# Fitting a Minibinder to a Polar, Aromatic Site on Lysozyme

This site on lysozyme mixes aromatic rings with acidic and basic side chains. A binder must cover the rings while giving buried polar groups partners to replace the water they lose.

Target sequence: MALKGIDVSQWQGNIDWQKVKSADIQFAMLRAGYGRNNLDTKFHRNAQGAIAAGIPIGLYWFSYALNVEMARREAQYAVEVAKKYKITWPIAYDLEYDTVSYADKNGVAITKILATQMAVAFCEEIKRLGYIPMVYTNLDYLNRYFDRSKLPYELWYAQYASTASVADKEIWQYSSKGSVPGIAGNVDMNHGYKDYGNGGDSKPDPAPTPSPAPSGTTLNLAVAVMQGKYGAGQDRKNALGTRYQEVQDFINHIAGASTDTLVAEVMQGKYGNGKTREIVLGGKYKAVQDKINGKGSGAVYYTVRSGDTLSGIAAKYGTTYQKLAQMNGIANPNKIYAGQKLRIK

Starting 88-residue minibinder: MDERFERFFANLSDMSDAYQFLYYHVRQMAPYHPALARAVLAQLAREKRSGRARERRVSPELRARFEELHEAVRRKVGFSRPGYLDRL

The predicted pose of the binder on its target:
Amino acid sequence: MALKGIDVSQWQGNIDWQKVKSADIQFAMLRAGYGRNNLDTKFHRNAQGAIAAGIPIGLYWFSYALNVEMARREAQYAVEVAKKYKITWPIAYDLEYDTVSYADKNGVAITKILATQMAVAFCEEIKRLGYIPMVYTNLDYLNRYFDRSKLPYELWYAQYASTASVADKEIWQYSSKGSVPGIAGNVDMNHGYKDYGNGGDSKPDPAPTPSPAPSGTTLNLAVAVMQGKYGAGQDRKNALGTRYQEVQDFINHIAGASTDTLVAEVMQGKYGNGKTREIVLGGKYKAVQDKINGKGSGAVYYTVRSGDTLSGIAAKYGTTYQKLAQMNGIANPNKIYAGQKLRIK
Amino acid sequence: MDERFERFFANLSDMSDAYQFLYYHVRQMAPYHPALARAVLAQLAREKRSGRARERRVSPELRARFEELHEAVRRKVGFSRPGYLDRL
Repeated sequence: MALKGIDVSQWQGNIDWQKVKSADIQFAMLRAGYGRNNLDTKFHRNAQGAIAAGIPIGLYWFSYALNVEMARREAQYAVEVAKKYKITWPIAYDLEYDTVSYADKNGVAITKILATQMAVAFCEEIKRLGYIPMVYTNLDYLNRYFDRSKLPYELWYAQYASTASVADKEIWQYSSKGSVPGIAGNVDMNHGYKDYGNGGDSKPDPAPTPSPAPSGTTLNLAVAVMQGKYGAGQDRKNALGTRYQEVQDFINHIAGASTDTLVAEVMQGKYGNGKTREIVLGGKYKAVQDKINGKGSGAVYYTVRSGDTLSGIAAKYGTTYQKLAQMNGIANPNKIYAGQKLRIK
Repeated sequence: MDERFERFFANLSDMSDAYQFLYYHVRQMAPYHPALARAVLAQLAREKRSGRARERRVSPELRARFEELHEAVRRKVGFSRPGYLDRL
């Protein structure tokens, strides 16, 4: 027998999860958020209520990604909120009409290749972070927007009919017109064909009280990490508790970012000033600060290397090849030479 | 679909971000419910001609017609309720 499930978001309002449990609902897929870190306004209430009622949960994230990196970031946003709860069911990538329409408005065509690559990036990041990845789609999008041979992930398949046209699925969303005690109005109804394990069969203990996470801004915690306050590896995870991932992502971004990226972010105020900036930027501080100081004092130059293009150099330094050509009196942007000194500011 | 709507909506620069977003949505949904999509496009065209489509918020009438289309399409093809309703 298939498991009986629902999926919900803020659009179901305040849900009485004990009544939902009494209606034999055996799992729930909750919207965690959408796009660039927009949390569903009912997510925490829904997660807490479902878990307290003994209903195992999974999540979905509504995508507004325009590229592979944005899709990977959406997985990170979803996990950031998921890690606060016992999530045993999958975390699903939700690419729909709104995703495609948003991309079109921003000049990006979502092709089968791009949509598939974005789903892979999301799902691989979910898997890397210790969760079960899933793709949510319908028949049309499965055929038009996904190369399923490249998606070895769980499938959440939407089709409101008496039978599903796709046999190889783990969840079938079969109705948008469900009536479930505890939920006002219509709710999406699902058949689950795989039991991902239960978050506690009935009265789970409250989630463990998190160890007291240190207070403070992400920046100030990152400074403290750079000063050795929280150790490394598992010791740092234990000490930072729920703040670990945000602080570690902050530090890892600095370590991987270009000097030009960090200069722009300093100008946005992301790293403070004075000693704070010096500590958090660490080994990158001198190069970043010298570039900032050079902007106020005059021209900055780059020596062309073998294989450079003017457009590549322009992208590297946050300008356009047209501006570089004009600034340096270059009539043909395709004719630059190794050893040539270009003014970039 | 309708060539006259495609020609009329060839230039969207006199429409706000919300109205442009709605237009792109209707285009994606039109194959699944052409009659409701035409009704939404007709209302949108009236609001574009009158200058109402420059407003930052979609009119209540246009929003209601769009939500009707969206729900009808959901019923046919089975998608979740998307996040765009949080933004309109």

The starting binder meets the target through helix 2, helix 4, the following loop and helix 5. Each round compares a variant with the best design so far. All complexes are computer models, and the outcomes drawn from them are predictions rather than measurements.

## Round 1: Y24I/E71K

Y24I/E71K is disfavored by the calculation. In helix 2, binder Y24 lies against target S101, D104 and K105, whereas binder E71 has no steady partner. The variant cannot be placed reliably, but losing the broad ring is a plausible cost.

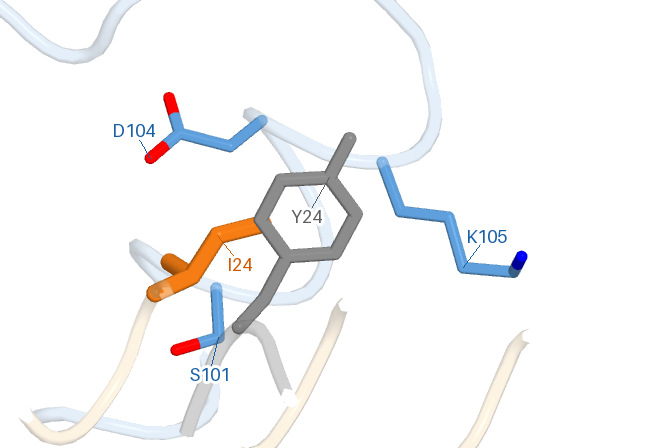
Y24I is shown near target S101, D104 and K105, with the old side chain gray, the new one orange and target residues blue. Throughout, dashed lines are the polar contacts of just the one model drawn; the text counts only contacts that most of the models share.

## Round 2: Y24E/F79L

The calculation disfavors Y24E/F79L. Binder F79 in the loop rests among target E96, Y97, Y136, T137, N138 and Y141. Leucine offers less surface there, and glutamate at 24 could repel target D104. Both ideas are inferences, since the variant's placement is uncertain.

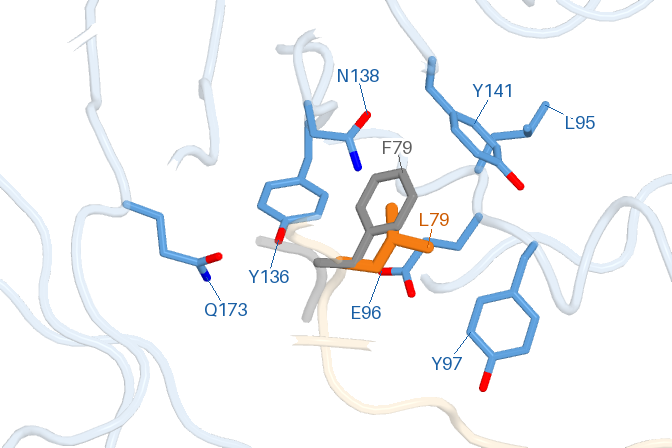
F79L is shown among target E96, Y97, Y136, N138 and Y141.

## Round 3: R81V/R87I

R81V/R87I is disfavored relative to the start. Binder R81 contacts target W11, and binder R87 contacts target Y34. Short, branched side chains may not reach these rings as arginine does, although no dependable model of the new complex confirms this.

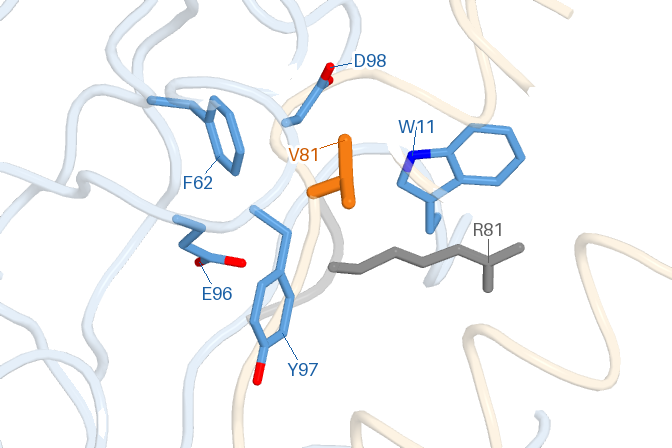
R81V is laid onto the earlier design's pose near target W11, F62 and D98.

## Round 4: F79W/L85V

With F79W/L85V, the calculation again disfavors the variant. Binder L85 has no steady target contact, so suspicion falls on the closely surrounded position 79, where tryptophan may be too bulky. The new contacts remain unresolved.

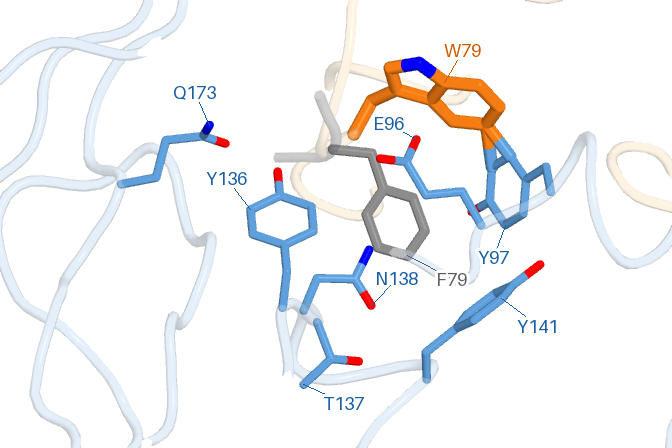
F79W is shown with target E96, Y97, Y136, T137, N138 and Y141.

## Round 5: Q20D/Q28D

Q20D/Q28D is disfavored, leaving the start as the best design so far. Binder Q20 touches target K105, while binder Q28 lies against target Y97, V100 and S101. The variant has no clear binding arrangement. Aspartate is shorter than glutamine, and its charge may be costly beside a tyrosine and a valine.

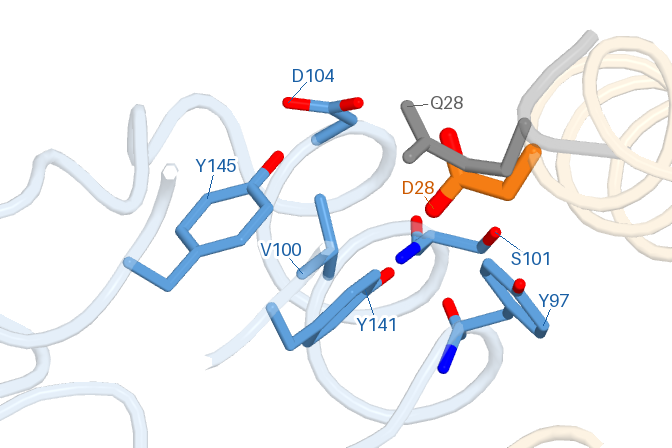
Q28D is laid onto the earlier design's pose near target Y97, V100, S101 and D104.

## Round 6: R75E/F79M

R75E/F79M is favored by the calculation and becomes the best design so far. Binder R75 holds a positive charge close to target K177. Glutamate turns that repulsion into a salt bridge and adds a hydrogen bond to target S176.

Flexible binder M79 keeps the neighbors that phenylalanine had. Elsewhere, binder M29 leaves target Y97, and hydrogen bonds from binder G78 to target Y136 and binder S80 to target D94 disappear. Charge reversal is the readiest explanation for the gain, but neither substitution is tested alone.

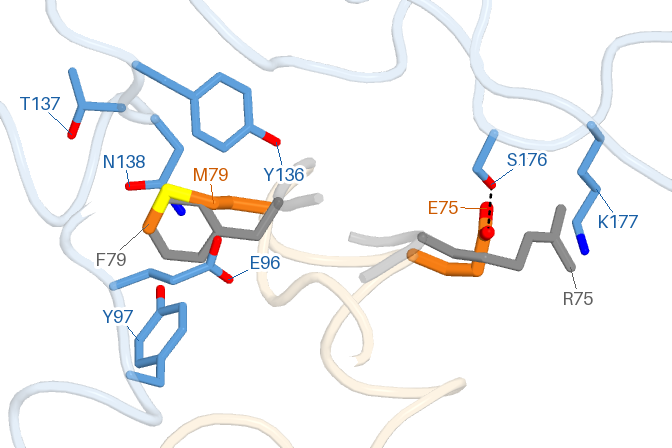
F79M and R75E are shown with target Y97, Y136, N138, S176 and K177.

## Round 7: Y24F/A72T

Y24F/A72T is neither favored nor disfavored, and is not carried forward. Binder F24 still covers target S101, D104 and K105, though a backbone hydrogen bond to S101 goes, and position 72 has no steady partner either way. The binder loop trades some M79 packing for hydrogen bonds. The ring at 24 seems to matter more than its hydroxyl.

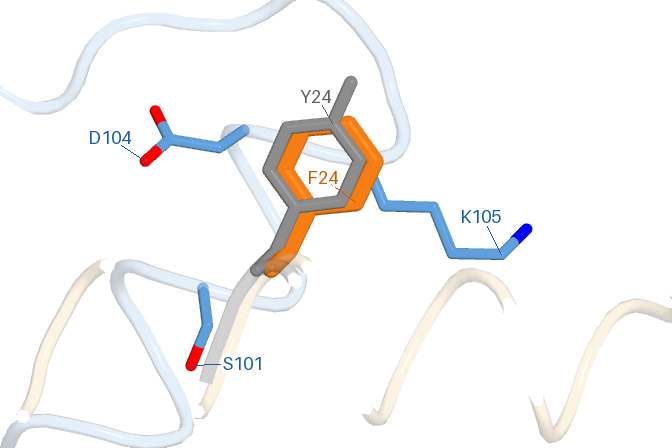
Y24F is shown beside target S101, D104 and K105.

## Round 8: Q28M/M79I

The calculation strongly disfavors Q28M/M79I. Beforehand, binder Q28 touches target V100, and binder M79 sits among target Y97, Y136, Y141 and their neighbors. No trustworthy arrangement emerges afterward. Isoleucine branches next to the backbone and may fit the loop poorly, but losing the amide at 28 could also contribute.

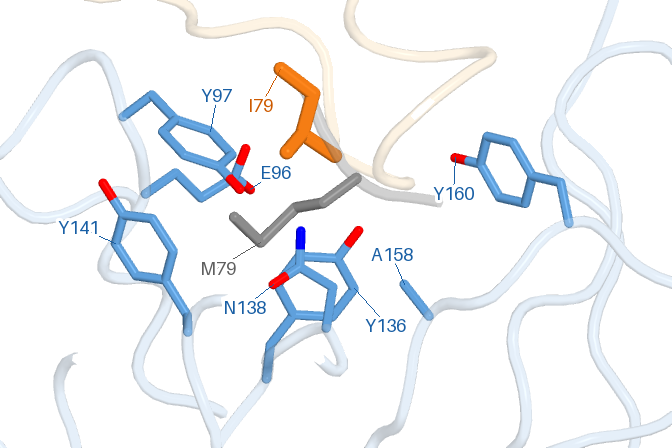
M79I is shown among target E96, Y97, Y136, N138 and Y141.

## Round 9: Q28L/G78I

Q28L/G78I is also strongly disfavored. The backbone of binder G78 hydrogen-bonds to target Y160. Isoleucine needs more room than glycine and permits fewer backbone angles, so it may distort the loop, while leucine removes the amide at 28. The modeled complex is too uncertain to separate these effects.

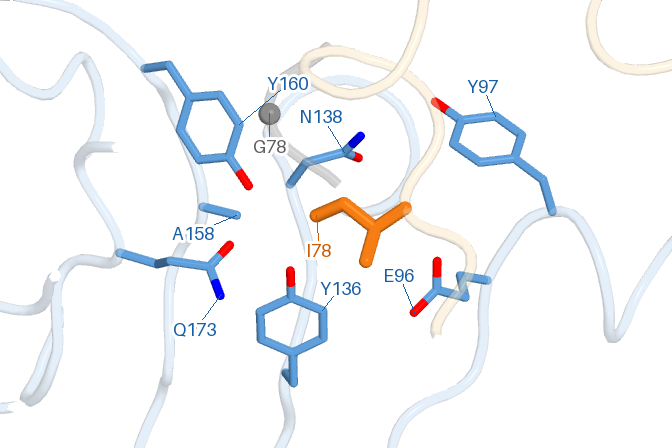
G78I is laid onto the earlier design's pose near target Y136, N138, A158 and Y160.

## Round 10: F21A/P82Y

The calculation favors F21A/P82Y, and both substitutions are carried forward. Binder F21 touches target S101, Y102 and K105, whereas alanine reaches only K105. Binder Y82 contacts target W11, as proline does. Elsewhere, binder R87 gains a salt bridge with target D98, and binder H25 leaves target S101. The local contacts do not explain the gain, which may reflect a broader adjustment.

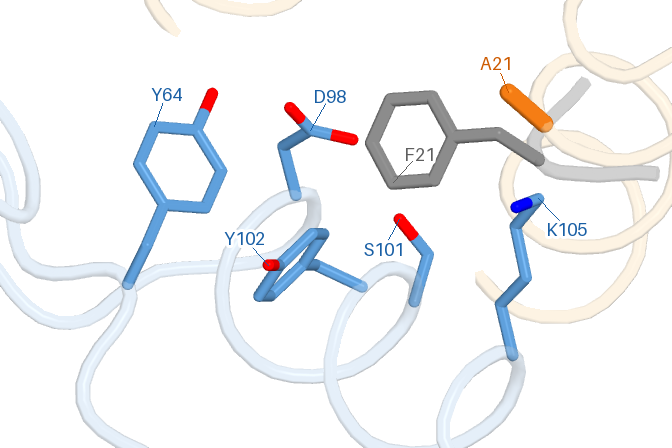
F21A is shown near target S101, Y102 and K105.

## Round 11: S80N/R87A

S80N/R87A is favored, giving a new best design so far. Binder S80 touches target Y97 and makes a backbone hydrogen bond to target E96. In a shifted pose, N80 keeps that bond, adds another from its backbone to target Y136, and nestles against target Y60 and Y136. Its amide, both donor and acceptor, hydrogen-bonds to target D94, Y136 and Q173.

Binder R87 gives up its salt bridge with target D98 and its contacts with target Y64 and Y102, leaving an alanine that only grazes target Y34. Binder G78 and M79 gain backbone hydrogen bonds, although M79 loses some packing. The new polar network plausibly outweighs the losses, but alanine may also help by permitting the shift.

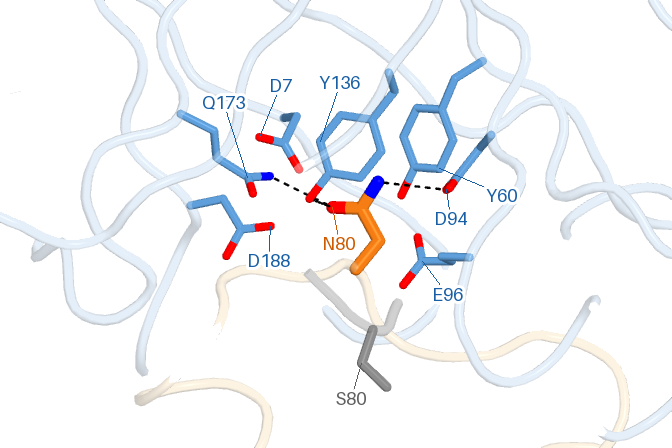
S80N is shown near target Y60, D94, E96, Y136 and Q173, with the old binder laid onto the new pose.

## Round 12: Y24F/N80L

Y24F/N80L is strongly disfavored by the calculation. Binder F24 retains the tyrosine's contacts. Binder L80 keeps the backbone bond to target E96 and touches target Y97, but the hydrogen bonds to target D94, Y136 and Q173 vanish and the pose shifts. Because Y24F is tolerated in round 7, replacing the amide with a similarly sized hydrocarbon is the likely cause.

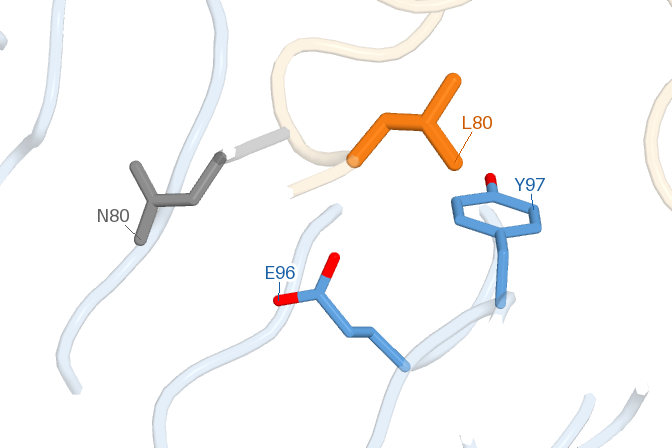
N80L is shown near target E96 and Y97, with the old binder laid onto the new pose.

## Round 13: R81Q/Y84I

R81Q/Y84I comes out heavily disfavored. Binder position 81 exchanges target W11 for contact with target Y97 and a backbone bond to target E96. Binder Y84 lies against target Y64 and Y102, with a backbone bond to Y64, whereas I84 touches only target D98. Helix 2 both gains and loses contacts. Leaving those aromatic partners probably costs more than the new interactions repay.

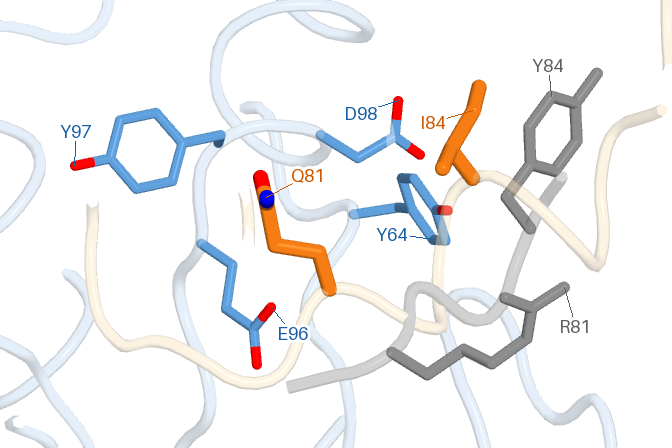
Y84I and R81Q are shown near target Y64, E96, Y97 and D98, with the old binder laid onto the new pose.

## Round 14: R74N/Y84K

The calculation strongly disfavors R74N/Y84K. Neutral asparagine cannot replace the salt bridge between binder R74 and target D188, and lysine at 84 offers no ring to target Y64 and Y102. Either loss could matter, and the variant's position on the target is unresolved.

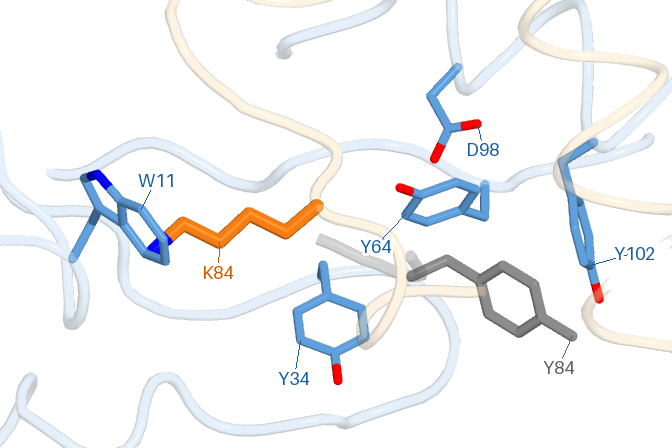
Y84K is laid onto the earlier design's pose near target Y64, D98 and Y102.

## The resulting design

The best design overall is that of round 11, carrying F21A/R75E/F79M/S80N/P82Y/R87A. It is strongly favored over the start, and its interface is predicted with confidence.

Final sequence: MDERFERFFANLSDMSDAYQALYYHVRQMAPYHPALARAVLAQLAREKRSGRARERRVSPELRARFEELHEAVREKVGMNRYGYLDAL

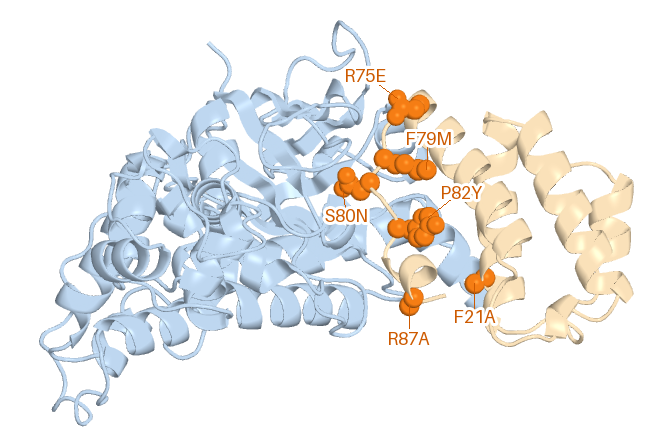
The final complex shows the target in pale blue and the binder in pale orange, with side chains that differ from the start as orange spheres.

## What this target wants from a binder

Because substitutions come in pairs, preferences at single positions are inferences. In the binder loop, the predictions favor glycine at 78, flexible methionine at 79 against target Y97, and asparagine at 80 to hydrogen-bond with target D94, Y136 and Q173. Nearby, they favor a long arginine at 81 against target W11 and tyrosine at 84 against target Y64 and Y102.

On helix 4, favored designs match charges, with binder R74 facing target D188 and binder E75 beside target S176 and K177. On helix 2, they keep an aromatic ring at 24 and glutamine at 28. Binder D17, H25 and Y32 supply further polar contacts but are never varied. Alanine is accommodated at binder positions 21 and 87, as is tyrosine at 82.

The predictions weigh against designs with a nonaromatic residue at binder position 24 or 84, a shorter side chain at 74 or 81, or no amide at 28. They also disfavor designs with bulk at 78, with leucine, isoleucine or tryptophan at 79, or with a hydrocarbon replacing the amide at 80.